# A nanobody against a DUF86 domain-containing protein

The target was a DUF86 domain-containing protein from Actinomyces.

Target sequence: MRLTAYQLCQEALLHCERARRYAERDLSDPVVVDAIALRMAAMIDVLHRLPDSVRQECFGDEWGDIWGMRNRIVHGYMTVDPRVITLTVQQDLAQVEHEVRCWMQDHAQ

Starting nanobody, numbered sequentially like the target: QVQLVESGGGLVQAGGSLRLSCAASGSILSKRNSGWYRQAPGKQRELVAAIRSSGRASYADSVKGRFTLSRDNAKNTVYLQMNSLKPEDTAVYYCNVGIFKSYWGQGTQVTVSS

This is the structural model for those sequences.
Amino acid sequence: MRLTAYQLCQEALLHCERARRYAERDLSDPVVVDAIALRMAAMIDVLHRLPDSVRQECFGDEWGDIWGMRNRIVHGYMTVDPRVITLTVQQDLAQVEHEVRCWMQDHAQ
Amino acid sequence: QVQLVESGGGLVQAGGSLRLSCAASGSILSKRNSGWYRQAPGKQRELVAAIRSSGRASYADSVKGRFTLSRDNAKNTVYLQMNSLKPEDTAVYYCNVGIFKSYWGQGTQVTVSS
């Protein structure tokens, strides 16, 4: 394990910030949507490396839904509706970011 | 199935108070994160306040000290107490439950006159 839980949260937030920035571009451009999907999947993969207790504290019973999105991107990218990607980044990403930041604030040294 | 019903919006003078309520059908609040978002005309929807399934609340910097989020699990309801309201708080306020498989209310208008 290369990173502490706090460092994993920092890495996840870097991916989150990039996804948010890409979402300010032309969302009808498939390159932009692919970049957003990549960053969302990377963020979730980093969060998956967290201890189970940390994920439970941040997301509770909702982790399954978050992990399910990552699996659709990675294993079904040719069938993922680009509108699902853009709606998720526009509507749900802020809450994931918020919960991660709250955990980091509670565990700052 | 889950439905969210917001109430408590309206017109209020600057410095006034409003209390928003979000009643959920079904017992989902004790196991899911929930919160309030707002959207002013021409702006993106922004997070105002969130409460974790554990009961811990957190707030956007722009509303800290003025807004208080609480949850009543027995009534399956989330509340947003808004004090010291400012014209820049004018927006449609949306209740939200869950992440990535989330439920949203239809919104309630809050208008703060100067």

All structures and effects described here were computed, with each design judged at its modelled interface, and none was measured.

## The nanobody's CDR loops

The first step combined N33G in CDR1 with G98L in CDR3, and the pair was predicted to be damaging. Neither the starting nanobody nor this variant could be placed on the target with confidence, so there were no reliable contacts to explain the decline. The starting sequence remained the baseline, the design on which the next substitutions were made.

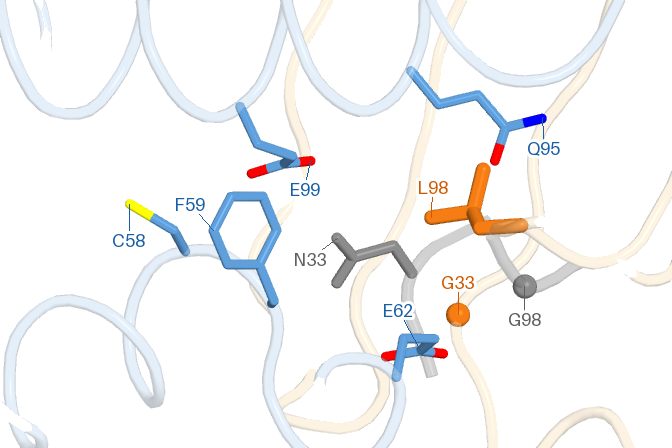
N33G and G98L near the target's Glu62, Gln95 and Glu99, with old side chains in gray, new ones in orange and target residues in blue. Throughout, dashed lines are the polar contacts of just the one model drawn; the description keeps to bonds found in a majority of the models.

Next came R32G in CDR1 together with S102G in CDR3, also predicted to be damaging. Glycine removes a side chain and makes a loop more flexible, but with the binding position still uncertain, neither effect could be tied to the result. Both substitutions were dropped.

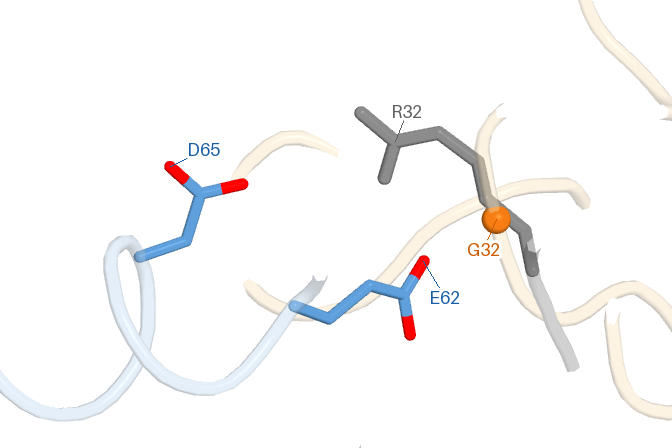
R32G shown with the target's Glu62 and Asp65.

S58F, in CDR2, was predicted to be tolerated, leaving the design about where it had been. A large aromatic ring replaced a small hydroxyl, yet the nanobody still had no convincing placement. That said little about what position 58 would prefer in a settled interface, and the baseline kept its serine.

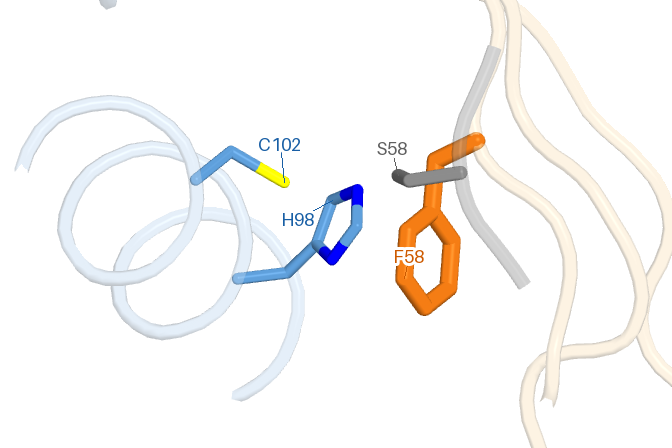
S58F shown with the target's His98 and Cys102.

## CDR3 and CDR2 along the target's helices

Step 4 made neighboring substitutions in CDR3, F100M and K101N, which were predicted to be strongly advantageous. For the first time, the nanobody took up a well-defined position. Its Met100 lay against the target's Asp65, Ile66, Met69, Thr88 and Asp92, while the backbone of its Asn101 formed a hydrogen bond with the target's Asp92.

Methionine is hydrophobic like phenylalanine, but slimmer and more flexible, so it may have fitted better among these helical residues. Asn101 made its contact through the main chain, leaving the role of its side chain unclear. The gain belonged to the pair, and both entered the baseline.

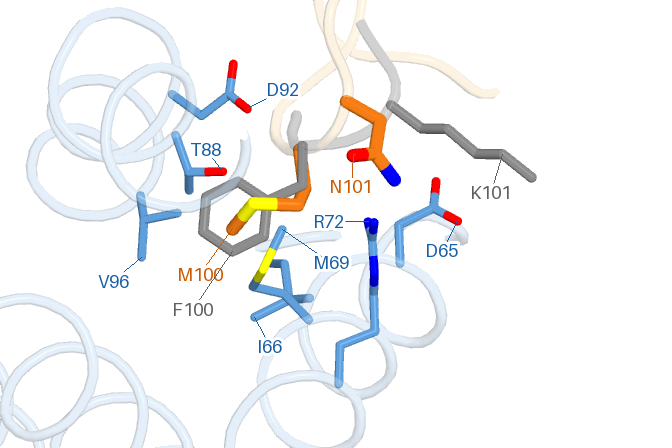
F100M and K101N with target residues including Asp65, Ile66, Met69, Thr88 and Asp92.

In CDR2, the combination of R56Y and S58H was predicted to be highly advantageous. The nanobody's Arg56 had formed a salt bridge with the target's Asp106, and Tyr56 reached the same residue with a hydrogen bond. Ser58 had hydrogen-bonded to the target's His98, whereas His58 bonded to the target's Glu99 and rested against Glu99 and Cys102. A histidine ring offers both polar nitrogens and a flat surface, which plausibly suited this mixed patch.

Contacts shifted elsewhere too. The nanobody's Arg52 gained a hydrogen bond to the backbone of the target's Glu99, and its Ser102 and Trp104 bonded to the backbone of the target's Gln91, although its Asn96 lost a bond to the target's Gln95. The benefit may therefore have come partly from a better seating of the whole nanobody. Both substitutions were carried forward.

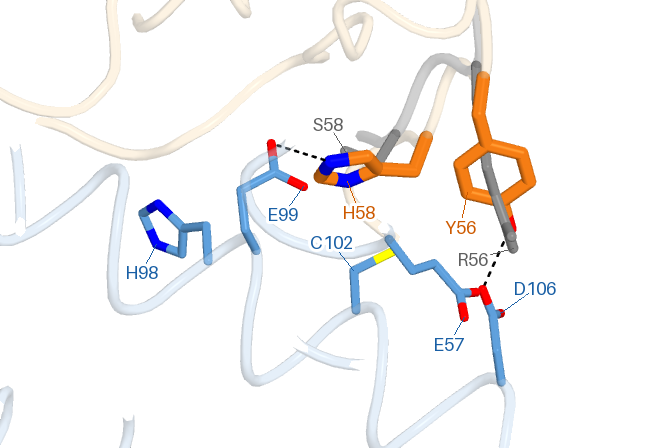
R56Y and S58H with the target's His98, Glu99, Cys102 and Asp106.

## Facing the target's Glu62, Asp92, Gln95 and Glu99

Pairing R32Y in CDR1 with S102K in CDR3 was predicted to be severely damaging. In the baseline, the nanobody's Arg32 lay against the target's Glu62 and formed a salt bridge with it. Its Ser102 hydrogen-bonded to the target's Asp92 and Gln95 and to the backbone of Gln91, with its own backbone also bonding to Asp92.

The variant no longer had a dependable position on the target. Tyrosine could not supply arginine's charge, and lysine may have been too long for the serine's place, but this step could not separate those explanations. The baseline stood.

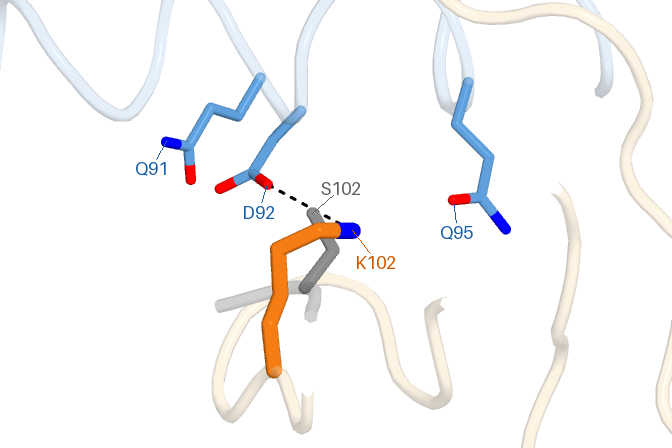
S102K shown with the target's Gln91, Asp92 and Gln95.

Step 7 tried R52L in CDR2 with N101Y in CDR3, a pairing predicted to be very damaging. The nanobody's Arg52 had held the target's Glu99 through a salt bridge and a hydrogen bond to its backbone, and a leucine side chain can make neither. Tyrosine at 101 could in principle have kept the main-chain bond to the target's Asp92, though its bulk might have disturbed the loop. The placement became too uncertain to tell which mattered, and neither was kept.

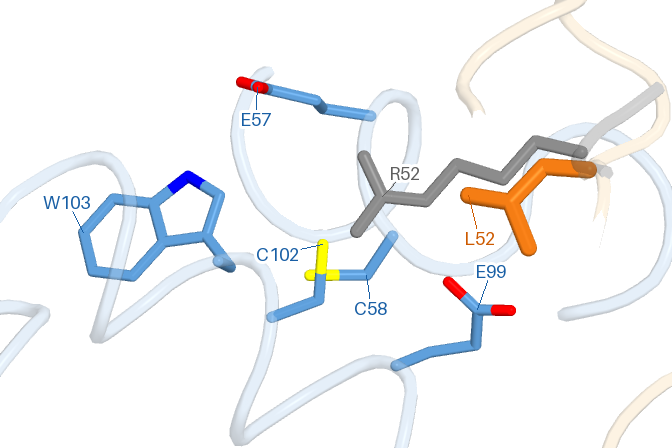
R52L, with the variant laid onto the earlier design's pose, near the target's Glu57, Glu99 and Trp103.

A single CDR3 substitution, G98P, was predicted to be heavily damaging. The backbone of the nanobody's Gly98 had hydrogen-bonded to the target's Gln95, and with proline there the complex could not be modelled reliably. Proline lacks a backbone NH and restricts the shape of the chain, so it probably interfered with this close main-chain approach. Gly98 stayed.

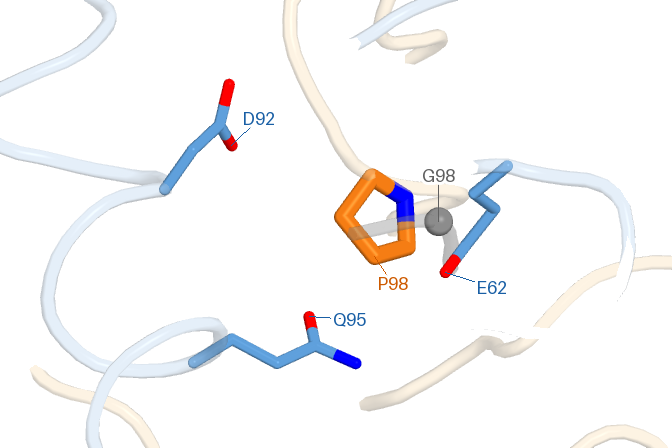
G98P shown with the target's Glu62, Asp92 and Gln95.

S102Y, made alone in CDR3, was predicted to be strongly damaging. Tyrosine retains a hydroxyl but carries it at the far end of a large ring. It was presumably unable to reproduce serine's short-range bonds to the target's Gln91, Asp92 and Gln95, and the nanobody lost its defined position. The substitution was discarded.

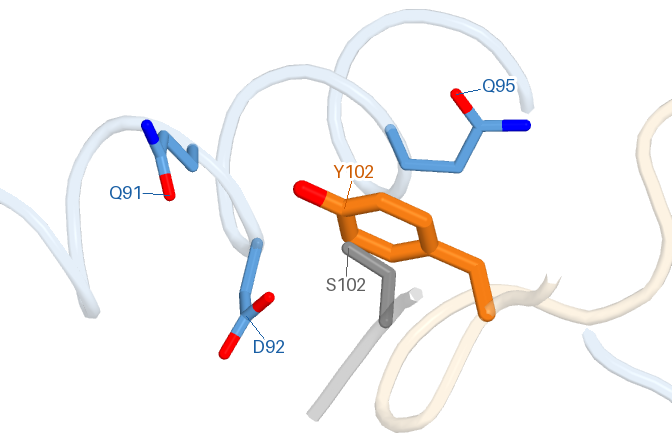
S102Y shown with the target's Gln91, Asp92 and Gln95.

For N33I in CDR1 together with S102D in CDR3, the prediction was again severely damaging. The nanobody's Asn33 had hydrogen-bonded to the target's Glu99, while its backbone bonded to the target's Glu62. Isoleucine has no polar side-chain group to offer a glutamate, and aspartate at 102 would have put a negative charge beside the target's Asp92. Either could have accounted for the lack of a credible complex, and the baseline was unchanged.

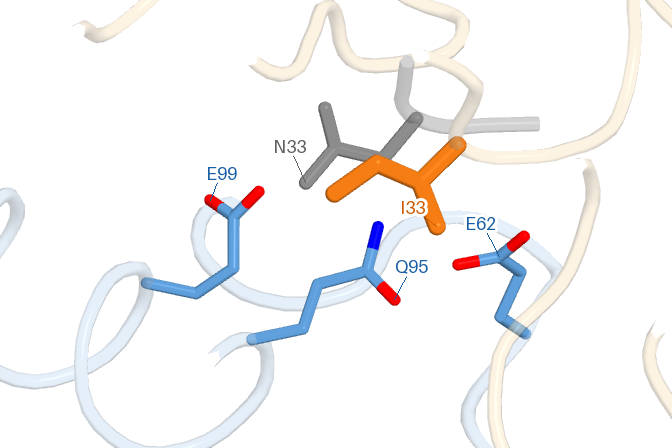
N33I shown with the target's Glu62, Gln95 and Glu99.

Step 11 made the milder chemical change S102N, which was predicted to be highly damaging. This time the nanobody kept a defined position, but its Asn102 only grazed the target's Gln91, Asp92 and Gln95, without the serine's hydrogen bonds. Nearby, the nanobody's Asn101 lost its backbone bond to the target's Asp92, and its Met100 came away from the target's Thr88. In CDR2, His58 lost its bond to the target's Glu99.

The nanobody's Tyr37 and Asn96 gained bonds to the target's Gln95, and its Tyr56 settled against the target's Asp106, but these did not compensate. Polarity alone was apparently not enough at 102, where even a modest increase in size seemed to unseat CDR3. Serine was retained.

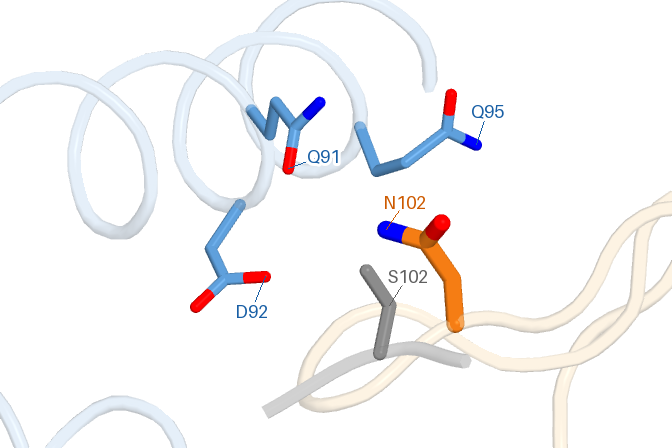
S102N shown with the target's Gln91, Asp92 and Gln95.

Shortening a CDR1 side chain with N33S was predicted to be very damaging. The nanobody's Ser33 kept the backbone bond to the target's Glu62 and added another hydrogen bond to that residue, but it no longer reached the target's Glu99. The nanobody's Arg52 also lost its bond to the backbone of that glutamate. This suggested that contact with the target's Glu99 was worth more than extra bonding to Glu62, and Asn33 remained in the baseline.

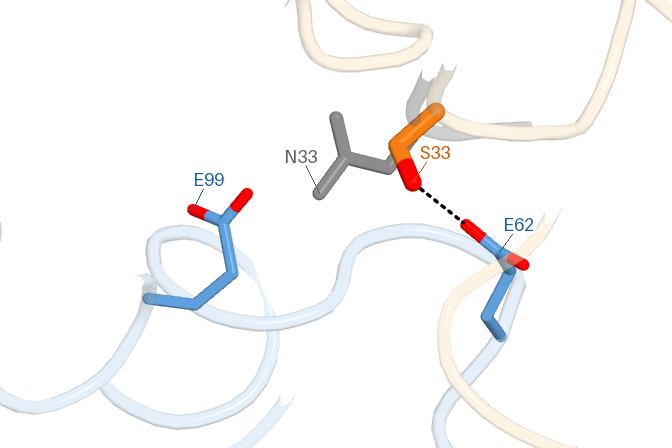
N33S shown with the target's Glu62 and Glu99.

Back in CDR3, S102I was predicted to be strongly damaging. Isoleucine is branched and nonpolar, so it both added bulk and removed the hydroxyl facing the target's Gln91, Asp92 and Gln95. No trustworthy placement emerged, consistent with a site that needed a small hydrogen-bonding residue. The variant was set aside.

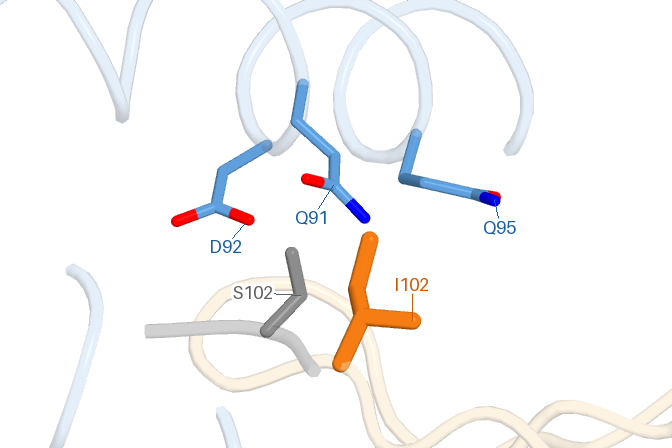
S102I shown with the target's Gln91, Asp92 and Gln95.

Step 14 joined R32K in CDR1 to R52N in CDR2, and together they were predicted to be severely damaging. The nanobody's Lys32 preserved both the packing and the salt bridge with the target's Glu62. Its Asn52, however, left the target's Glu99, bonding instead to the backbone of the target's Gln56 and Glu57 and lying against Gly60.

The nanobody's Ser53 picked up contacts with the target's Asp61. Meanwhile, its Ser102 and Trp104 lost their bonds to the backbone of the target's Gln91, and its Met100 lost touch with the target's Thr88. The contacts pointed to the loss of Arg52 as the likelier cause, although neither substitution was tested alone. Both were dropped.

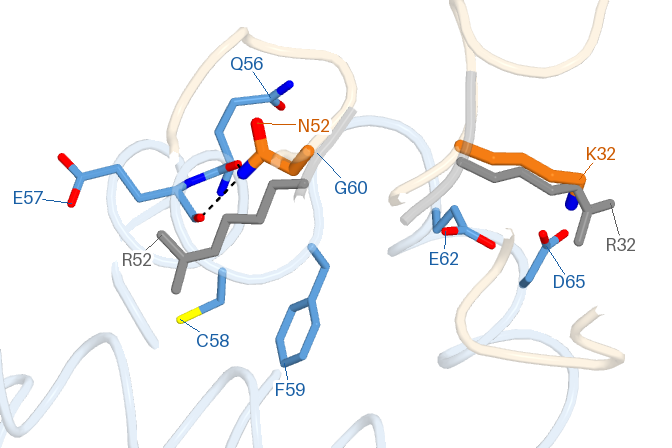
R32K and R52N with target residues including Gln56, Glu57, Gly60 and Glu62.

N33I then returned alongside S102N, a combination predicted to be heavily damaging. It removed the polar side chain facing the target's Glu99 and the serine facing the target's Asp92 and Gln95, and the nanobody's position became uncertain. Because S102N had already done great harm alone, the isoleucine's share could not be judged. The baseline held.

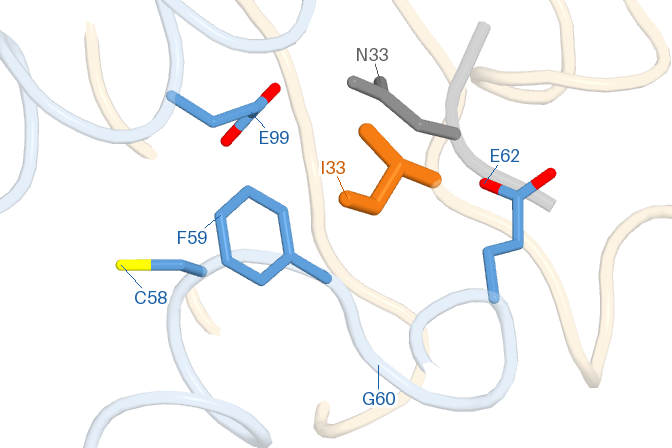
N33I shown with the target's Phe59, Glu62 and Glu99.

Lengthening the same CDR1 side chain with N33R was predicted to be advantageous. The nanobody's Arg33 kept the backbone bond to the target's Glu62, replaced asparagine's hydrogen bond to the target's Glu99 with a salt bridge, and lay along the target's Gln95 and Glu99. The nanobody's Ile99 also gained a backbone hydrogen bond to the target's Gln95. Where serine had fallen short of the glutamate, arginine seemed to supply both reach and a complementary charge. It joined the baseline.

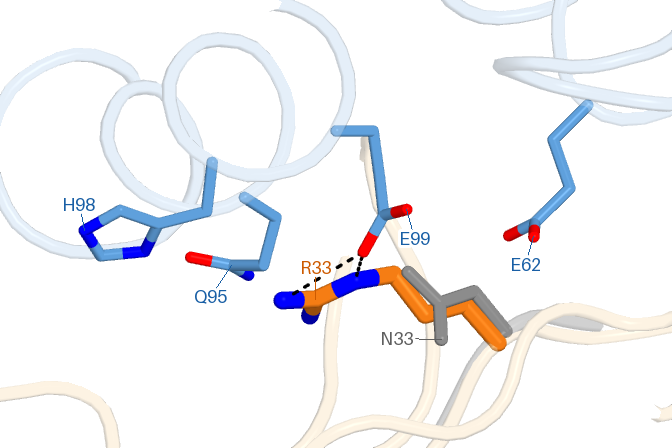
N33R shown with the target's Glu62, Gln95, His98 and Glu99.

## The whole interface

The best design overall carried N33R, R56Y, S58H, F100M and K101N. It was predicted to be far better than the start, and its interface was modelled with confidence.

Final nanobody sequence: QVQLVESGGGLVQAGGSLRLSCAASGSILSKRRSGWYRQAPGKQRELVAAIRSSGYAHYADSVKGRFTLSRDNAKNTVYLQMNSLKPEDTAVYYCNVGIMNSYWGQGTQVTVSS

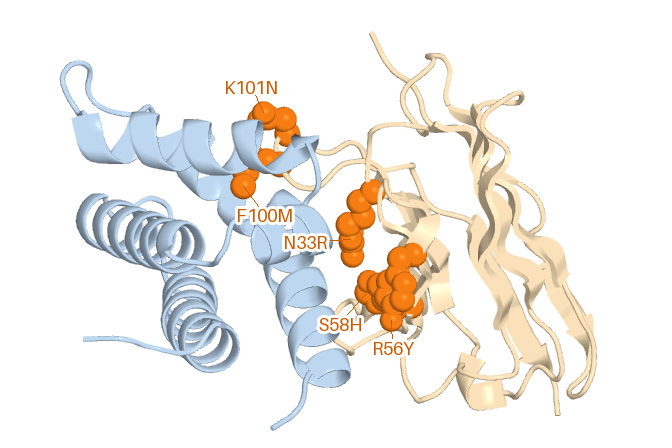
The final complex, with the target in pale blue, the nanobody in pale orange and side chains that differ from the start as orange spheres.

The predictions favored long, positively charged side chains facing the target's acidic residues. The nanobody's Arg33 and Arg52 both formed salt bridges with the target's Glu99, and Arg52 also paired with the target's Glu57. Beside them, they favored polar rings in CDR2, introduced as a pair: His58 against the target's Glu99 and Cys102, and Tyr56 bonding to the target's Asp106.

In CDR3, the favored arrangement was hydrophobic packing next to closely spaced hydrogen bonds. The nanobody's Ile99 lay against the target's Phe59, Ile66 and Val96, and its Met100 against the target's Ile66, Met69 and Thr88. Gly98, Asn101 and Ser102 of the nanobody bonded along the target's Gln91, Asp92 and Gln95. The unchanged framework contributed as well, with Tyr37 and Leu47 on the target's His98, Arg45 at its Gln90 and Trp104 at its Gln91.

The clearest things to avoid, according to these predictions, were a side chain larger than serine at nanobody position 102, proline at 98, and a residue at 33 too short to reach the target's Glu99. Removing the positive charge at 52 also looked costly, though it was only tried alongside other substitutions.